Sequence variants of a minibinder against a DUF2344 domain-containing protein

Target, from a DUF2344 domain-containing protein: MKIRMKFSKQGPLKFIGHLDIMRYFQKVMRRADVDIRYSEGFSPHQIMSFASPLGVGILSNGEYVDIEVNSTKDSKTMIEQINRENAEGFCVLSYRKLDDSVKNAMSQVAAADYTMWFREGYEPEDVPRFMKNLLAFCHSDKIEIVKKTKKGQKAMDLRPCIYEVRLTDDNTGIFMKVSSGSTANVKPEQVVGAYYESIGMEYPAFAFQIQREEVYADEGNDASDESDGGAPGGSHKFVPLEEYGAEIE

Starting binder, 89 residues: MKNYSKIDPEQLKKFIIKYLIENGIKPIPSLVYLLLESLGIKITAKEYEKMTDEEINEEIRKVMQTEEFQRAWRTYKKILGLSDEDLKN

Computed backbone of the complex, before any changes:
């Protein structure tokens, strides 16, 4: 039985790296007596797969991990049972059964939502004006960056990869939905870095707190192989990865 | 004091630096102090720039005795599977 779990990383844990998150969840499955399925062979491991890595210093309200279980209780009971063993700052938000036809989370990722704001002590004199100007920049006809490749440098236009951008309600932060996954992976730092370059300034290291809000699959394009992962441009229907699962009663 | 850690401020800072390096991150001082802030050490990056190492260590030592730090530090150790003995190297 395939299970998709949504979880958050908040509070003091923001500096825990992805490899340690993976190792930690492996321990939590055992401590919480989750009947997780193991791989075959003489070095078996828990069948567990994360949708995407979450970088050091990035908060999240919507991360995903898929597991296989031999047996399970109802979703509410499992969430309570797992969270009893979780450290403060990790919280399982949903536990849902996947139909066998659903691709693994990593293969489904096409877009992600991010919120960015200035860390305390790094604010410019007029934060709302900065954010308004950044918002206007994100609506430019073209947003070029230079990406290093094996053969040298390659220009890339970020504009088709930015699906939505808006200010937070208090105008002190910016929200963006950007392309994510194997086909085109845009980090919010690249968008803001391009803005700083456009005004002749250097991107200030560590000035921004970043929070991933949600991760999406794309059901809007025609059928494509797994390598396309929700291509930029064209018609999109972004669906949170959580919605591919059903509550277990 | 009831809830102080078995490690000292220099051991904590060395752990943070090592952890950032292991994760492929250059451990510039402002980032080290941002991680300390996540553990309850309530000195902004601006303030750290104006303080001597001794002043910073004294503030860290005071915060390490608080319930807030002890709770955050226990959480980090639990996640990473570490004991204070593992960190004394």
């Amino acid at each position: 039985m395939k299970i998709r779990m949504k979880f958050s990383k908040q509070g003091p844990l923001k500096f825990i790296g992805h490899l340690d998150i993976m190792r930690y969840f492996q321990k939590v499955m055992r401590r919480a007596d989750v009947d997780i399925r193991y791989s075959e062979g003489f070095s078996p491991h828990q069948i567990m797969s994360f949708a995407s890595p979450l970088g050091v210093g990035i908060l999240s309200n919507g991360e995903y991990v898929d597991i296989e279980v031999n047996s399970t209780k109802d979703s509410k009971t499992m969430i309570e049972q797992i969270n009893r063993e979780n450290a403060e700052g990790f919280c399982v938000l949903s536990y849902r059964k996947l139909d066998d036809s659903v691709k693994n989370a990593m293969s489904q990722v096409a877009a992600a939502d991010y919120t960015m704001w200035f860390r305390e002590g790094y604010e410019p004199e007029d934060v709302p004006r900065f954010m308004k100007n950044l918002l206007a920049f994100c609506h430019s006809d073209k947003i070029e960056i230079v990406k290093k490749t094996k053969k040298g440098q390659k220009a890339m236009d970020l504009r088709p990869c930015i699906y939505e951008v808006r200010l937070t309600d208090d105008n002190t932060g910016i929200f963006m939905k950007v392309s994510s996954g194997s086909t085109a992976n845009v980090k919010p730092e690249q968008v803001v870095g391009a803005y700083y370059e456009s005004i002749g300034m250097e991107y200030p290291a560590f000035a921004f707190q970043i929070q991933r809000e949600e991760v999406y699959a794309d059901e809007g394009n025609d059928a494509s192989d797994e390598s396309d992962g929700g291509a930029p441009g064209g018609s999109h229907k972004f669906v949170p990865l959580e919605e591919y699962g059903a509550e277990i009663e | 004091m009831k809830n102080y850690s078995k490690i000292d401020p220099e051991q904590l800072k060395k752990f943070i630096i090592k952890y950032l390096i292991e994760n492929g991150i250059k451990p510039i001082p402002s980032l080290v102090y941002l991680l300390l802030e996540s553990l309850g050490i309530k000195i902004t990056a601006k303030e750290y720039e104006k303080m001597t190492d001794e002043e910073i260590n004294e503030e860290i030592r005071k915060v390490m005795q608080t319930e807030e730090f002890q709770r955050a530090w226990r959480t980090y150790k639990k996640i990473l599977g570490l004991s204070d003995e593992d960190l004394k190297n």

The site centres on target residues Pro12 to Asp20, a stretch that includes the nonpolar Leu13, Phe15 and Ile16. In the starting complex, binder helix 1 meets target Gly17, Asp20 and Val56, helix 2 lies against Phe15 and Phe206, and helix 3 reaches the loop at Gly121 and Tyr122. Helix 5 covers target Pro12 and a pocket lined by Leu13, Ile16, Tyr24, Ala87 and Phe90, with Glu88 nearby. All structures and effects on binding are computational predictions, and none is measured.

1. With S38A/I79W introduced, the predicted affinity of the binder for the target falls sharply. Beforehand, binder Ser38 rests on target Lys14 and Phe15, and binder Ile79 occupies the nonpolar pocket. The variant cannot be placed reliably on the target, so its contacts are unknown. Tryptophan may be too bulky for the pocket, but the effects of the two edits cannot be separated. The starting binder remains the running best.

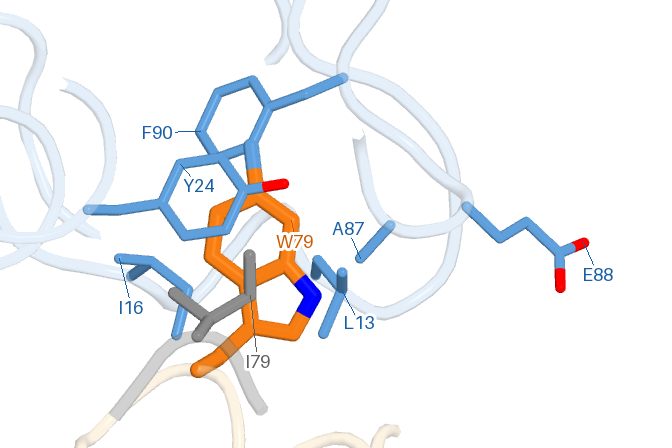
I79W with target Leu13, Ile16, Tyr24, Ala87, Glu88 and Phe90, showing the old side chain in gray, the new one in orange and target residues in blue. Throughout, dashed lines are the polar contacts of just the one model drawn; the text counts only contacts that most of the models share.

2. The R71S variant probably binds about as strongly as the running best. Binder Arg71, in helix 5, forms a salt bridge with target Glu88, which the short serine only grazes. The bridge therefore seems to add little, as is common for charge pairs that compete with water. The edit is not kept.

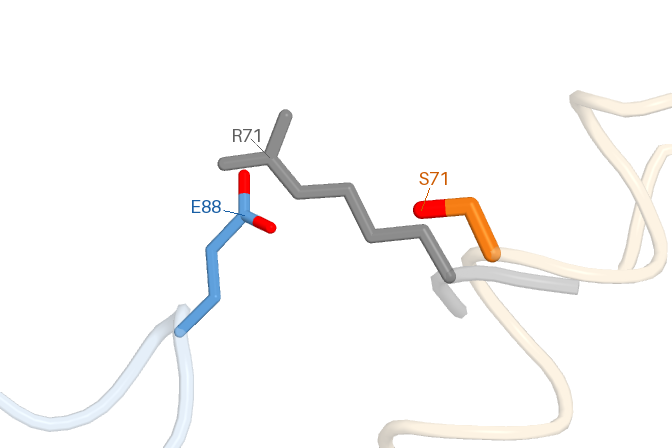
R71S beside target Glu88.

3. Modelling I79F suggests essentially unchanged binding to the target. Binder Phe79 retains the contacts of isoleucine with target Leu13, Ile16, Tyr24, Ala87 and Phe90, and also reaches Ile21. The pocket appears to admit a phenyl ring without rewarding the extra bulk, and the binder keeps Ile79.

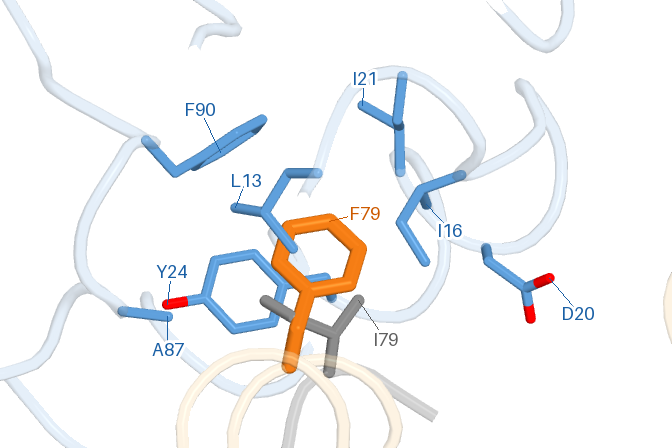
I79F among target Leu13, Ile16, Asp20, Ile21, Tyr24, Ala87 and Phe90.

4. The R71M variant is assessed here, and its predicted binding is on par with that of the running best. Methionine is long but uncharged, and it loses the salt bridge to target Glu88 without finding another lasting contact. Like serine, it suggests that the charge is dispensable. The edit is set aside.

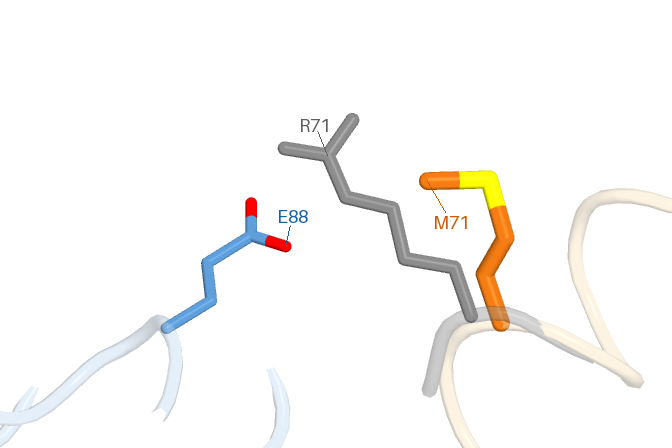
R71M shown with target Glu88.

5. I25T is evaluated for its effect on binding, and the computed call is neutral. Binder Ile25, in the loop after helix 1, leans on target Val56, whereas the smaller, more polar threonine merely brushes target Phe206. This loop contact appears to contribute little. The running best is unchanged.

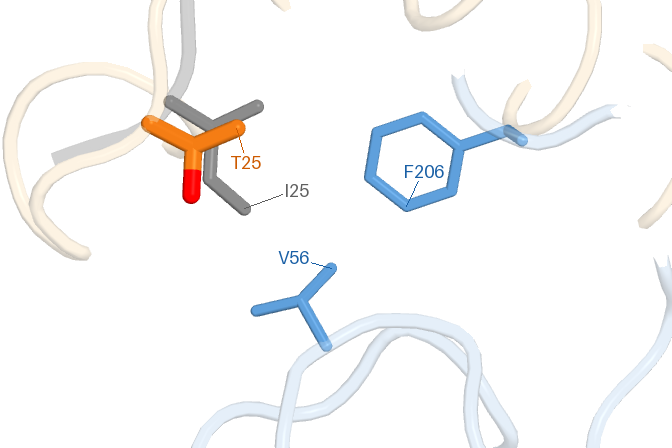
I25T with target Val56 and Phe206.

6. Versus the running best, L31Q/K46R is predicted to bind about equally well. In helix 2, binder Leu31 touches target Phe15 and Phe206, and glutamine retains only Phe206. In helix 3, binder Lys46 lies against target Gly121, while arginine has no stable partner. Either the lost contacts are minor or the edits offset each other. Neither is carried forward.

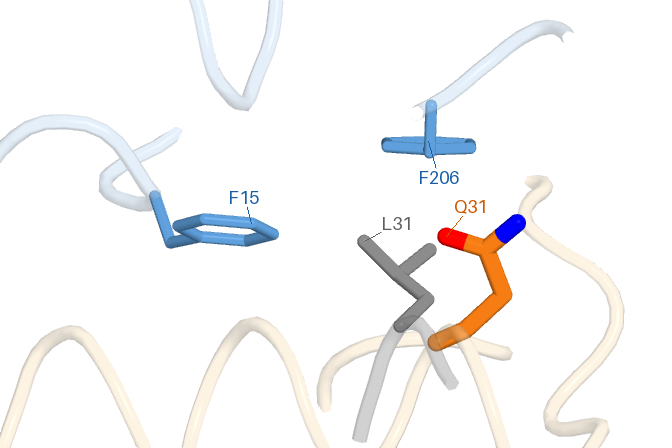
L31Q beside target Phe15 and Phe206.

7. With L31T/R71K introduced, the modelled affinity rises. Binder Thr31 keeps target Phe206 but gives up Phe15, and binder Lys71 does not hold the salt bridge to target Glu88 in this model. These losses do not explain the gain. The earlier indifference of position 71 points toward Thr31, although this design alone cannot assign the credit. Both edits enter the running best.

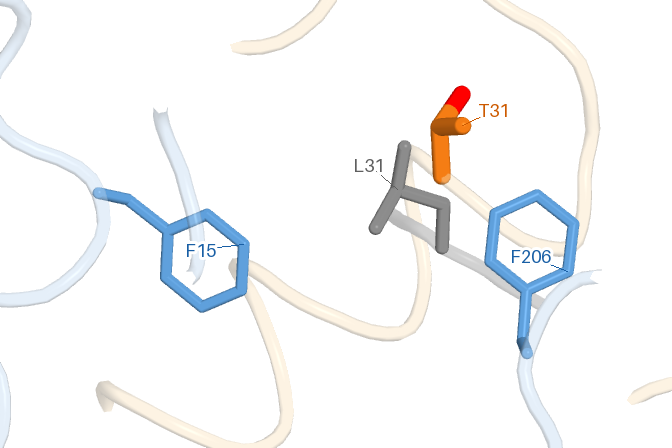
L31T beside target Phe15 and Phe206.

8. The Y76E variant is expected to bind less strongly. Binder Tyr76, in helix 5, donates a hydrogen bond to the backbone of target Pro12 and sits against Pro12, Leu13 and Ile16. Glutamate loses that bond and contacts target Phe15 and Ile16. Binder Ser38 and Ala72 also leave target Pro12, and binder Leu34 leaves target Phe15, although binder Lys71 gains a bridge to target Glu88. Placing a carboxylate against nonpolar side chains is a plausible cost. The edit is dropped.

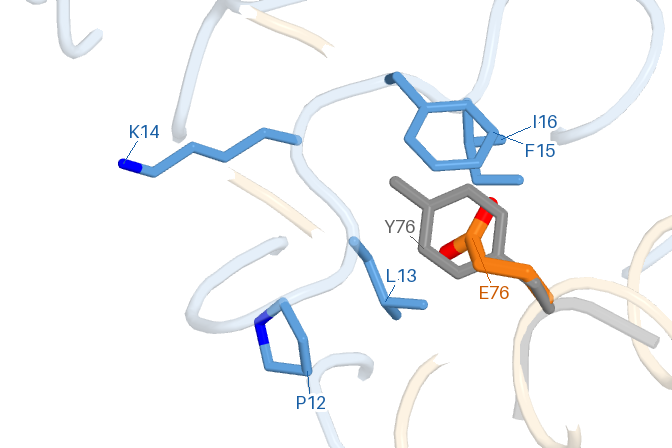
Y76E with target Pro12, Leu13, Lys14, Phe15 and Ile16.

9. Modelling Y19L suggests far poorer binding to the target. Binder Tyr19, in helix 1, lies against target Asp20 and forms hydrogen bonds to it and to the backbone of Gly17. The leucine side chain can make neither bond and has no persistent target contact. New contacts from binder Lys78 to the target Glu85 backbone and Ala87 evidently do not compensate, which suggests that the tyrosine anchors this helix. The binder keeps Tyr19.

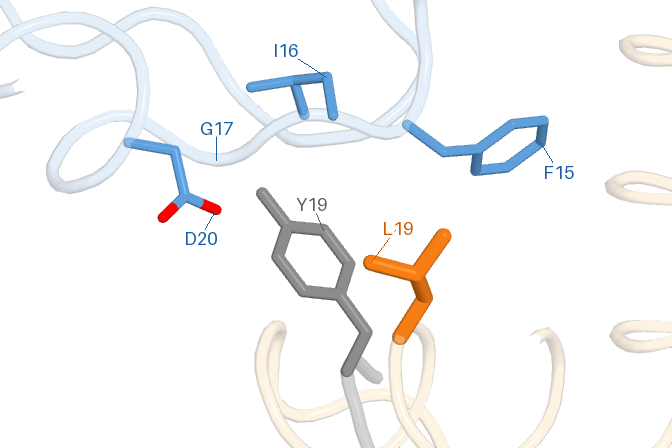
Y19L with target Phe15, Ile16, Gly17 and Asp20.

10. For the L35A variant, computed binding is on par with that of the running best. Binder residue 35, in helix 2, touches target Phe15 as either leucine or alanine. Around it, binder Ser38 trades target Phe15 for Lys14, binder Tyr76 trades target Leu13 for Phe15, and binder Thr44 picks up target Glu120. This repacking may make up for the smaller side chain. The edit is not kept.

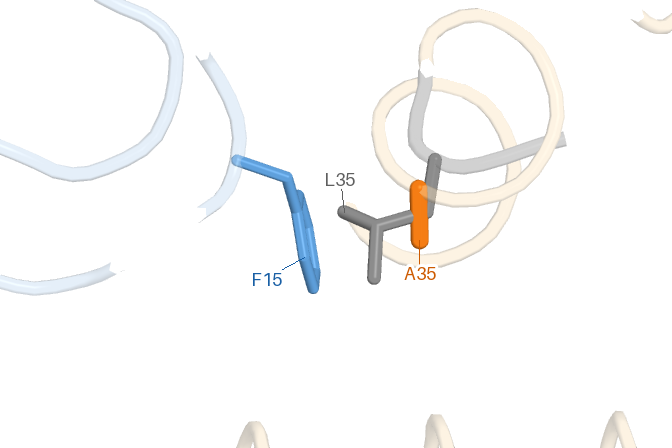
L35A beside target Phe15.

11. I79V is evaluated for its effect on binding, and the computed call is favorable. Binder Val79 still contacts target Leu13, Ile16, Tyr24 and Phe90, but no longer Ala87. Binder Ser38 also loses target Pro12, and binder Tyr76 loses target Leu13. The compact valine may seat more comfortably, but the contacts do not show why, and the neutral phenylalanine result rules out a simple trend with size. The edit joins the running best.

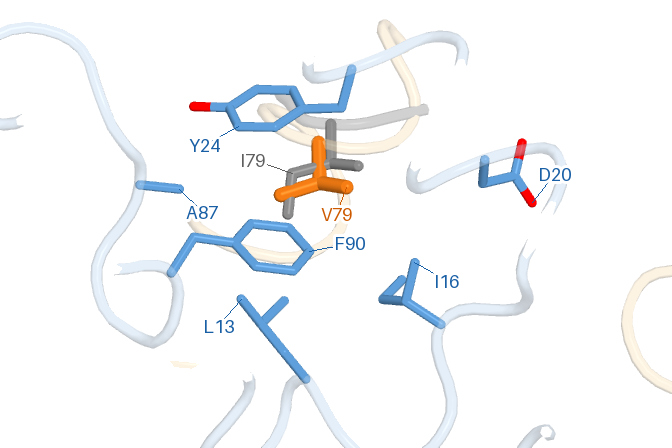
I79V among target Leu13, Ile16, Asp20, Tyr24, Ala87 and Phe90.

12. Versus the running best, K71R is predicted to bind about equally well. The restored arginine touches target Glu88, where lysine has no consistent contact. Because reversing this half of design 7 costs nothing evident, that gain most likely comes from L31T. The binder retains Lys71.

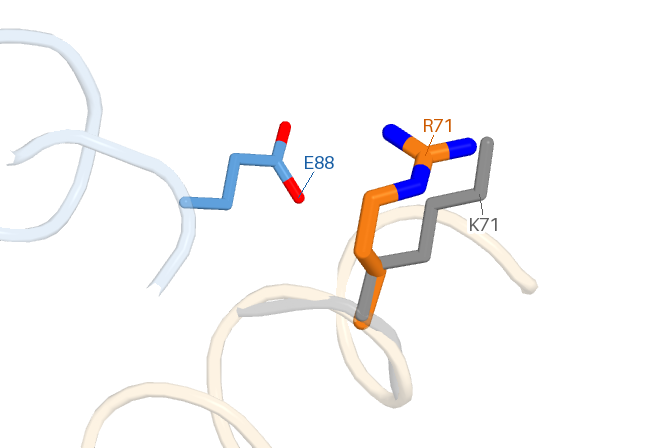
K71R shown with target Glu88.

13. With T75F introduced, the predicted affinity falls steeply. Binder Thr75, in helix 5, rests on target Leu13, whereas phenylalanine lies against target Glu88 instead. The ring probably does not fit the space that threonine occupies, and it exchanges a nonpolar partner for a charged one. The edit is dropped.

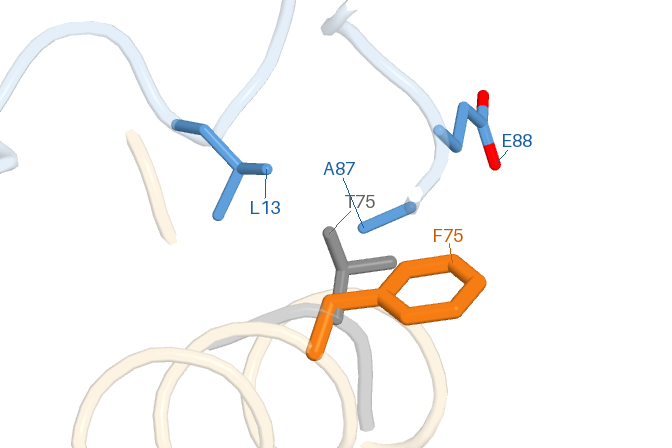
T75F with target Leu13, Ala87 and Glu88.

14. The T31S variant is expected to bind about as strongly as the running best. Serine and threonine both contact target Phe206, so the threonine methyl group seems unnecessary. Together with the leucine and glutamine designs, this suggests that a short side chain suits the position. The binder keeps Thr31.

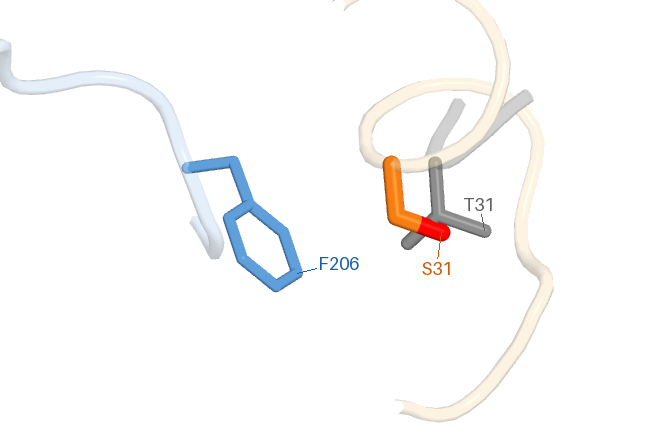
T31S beside target Phe206.

15. Modelling Y33A suggests better binding to the target. Binder Tyr33, in helix 2, has no lasting target contact, and alanine only skims target Tyr122. Elsewhere, binder Glu37 gains a salt bridge to target Arg119, and binder Phe15 and Tyr19 both meet target Phe15. Binder Leu34 loses target Phe15, and binder Ala45 loses target Tyr122. The benefit is probably indirect, with removal of the ring letting the binder settle differently. The edit is carried forward.

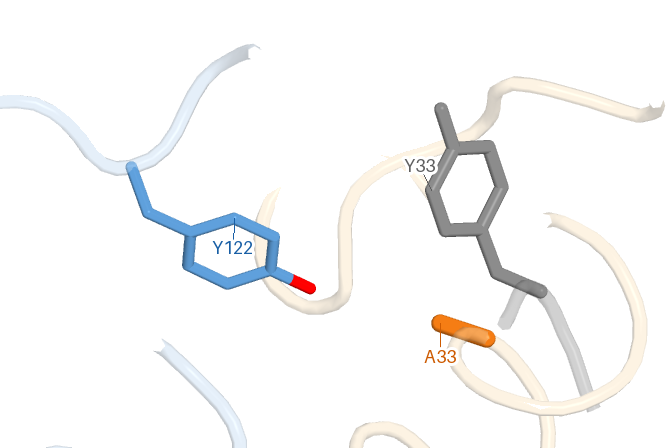
Y33A shown with target Tyr122.

16. The Y76I variant is assessed here, and its predicted binding is stronger than that of the running best. Binder Tyr76 contacts target Pro12, Leu13, Phe15 and Ile16, while isoleucine keeps only Phe15 and forfeits the hydrogen bond to the Pro12 backbone. In exchange, binder Ile16 reaches target Phe15 and binder Ala72 meets target Pro12. Glutamate loses the same bond with the opposite outcome, so nonpolar character appears to matter more here than the bond. The edit joins the running best.

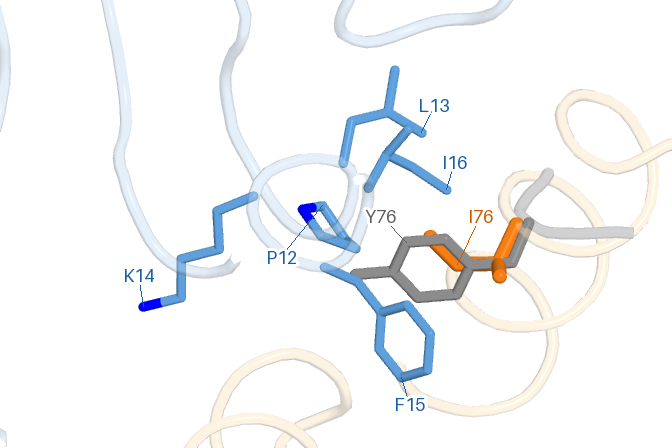
Y76I with target Pro12, Leu13, Lys14, Phe15 and Ile16.

17. L80H is evaluated for its effect on binding, and the computed call is unfavorable. Binder Leu80, in helix 5, covers target Ile16 and Asp20, while histidine makes only glancing contact with Asp20. Binder Tyr19 gains a contact with target Ile16, but this apparently does not replace the nonpolar cover of leucine. The edit is not kept.

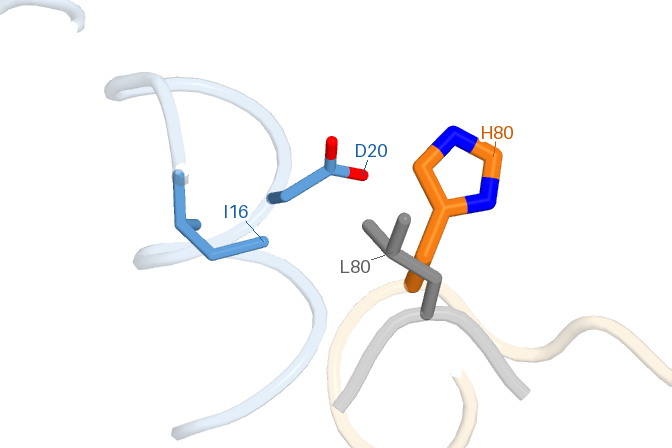
L80H beside target Ile16 and Asp20.

The best variant overall is design 16, which carries L31T/Y33A/R71K/Y76I/I79V. Its interface is modelled with confidence, and it is predicted to bind far better than the starting binder.

Final binder: MKNYSKIDPEQLKKFIIKYLIENGIKPIPSTVALLLESLGIKITAKEYEKMTDEEINEEIRKVMQTEEFQKAWRTIKKVLGLSDEDLKN

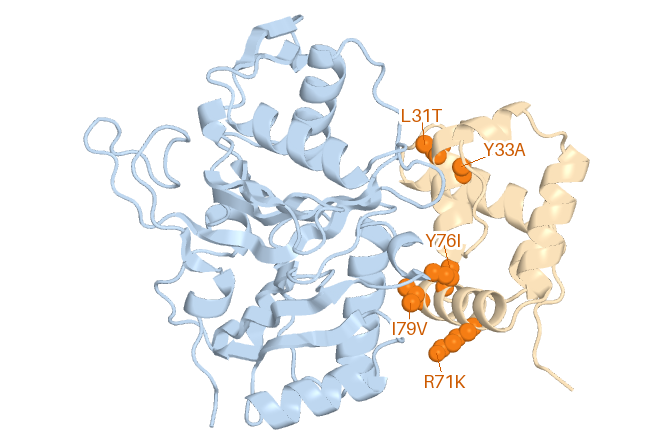
The whole final complex, with the target in pale blue, the binder in pale orange and the side chains that differ from the start as orange spheres.

The predictions favor a binder that combines a polar anchor with compact nonpolar packing. The anchor is binder Tyr19, whose hydroxyl reaches target Gly17 and Asp20. Along binder helix 5, the favored residues are a small Thr75 against target Leu13, an aliphatic Ile76 on target Phe15, Val79 in the nonpolar pocket, and Leu80 over target Ile16. In the final model, target Phe15 is a hub, also surrounded by binder Phe15, Ile16, Tyr19, Leu35, Ser38 and Leu39. In binder helix 2, the predictions favor threonine or serine at position 31, beside target Phe206, and alanine over tyrosine at position 33.

Binder positions 25, 35 and 71 tolerate the replacements tried, and a salt bridge to target Glu88 appears optional. The predictions argue against removing the hydrogen bonds at binder position 19, placing a large ring at 75, putting a negative charge at 76 or exchanging the leucine at 80 for the more polar histidine. Tryptophan at 79 is also suspect, although it is tested only together with S38A.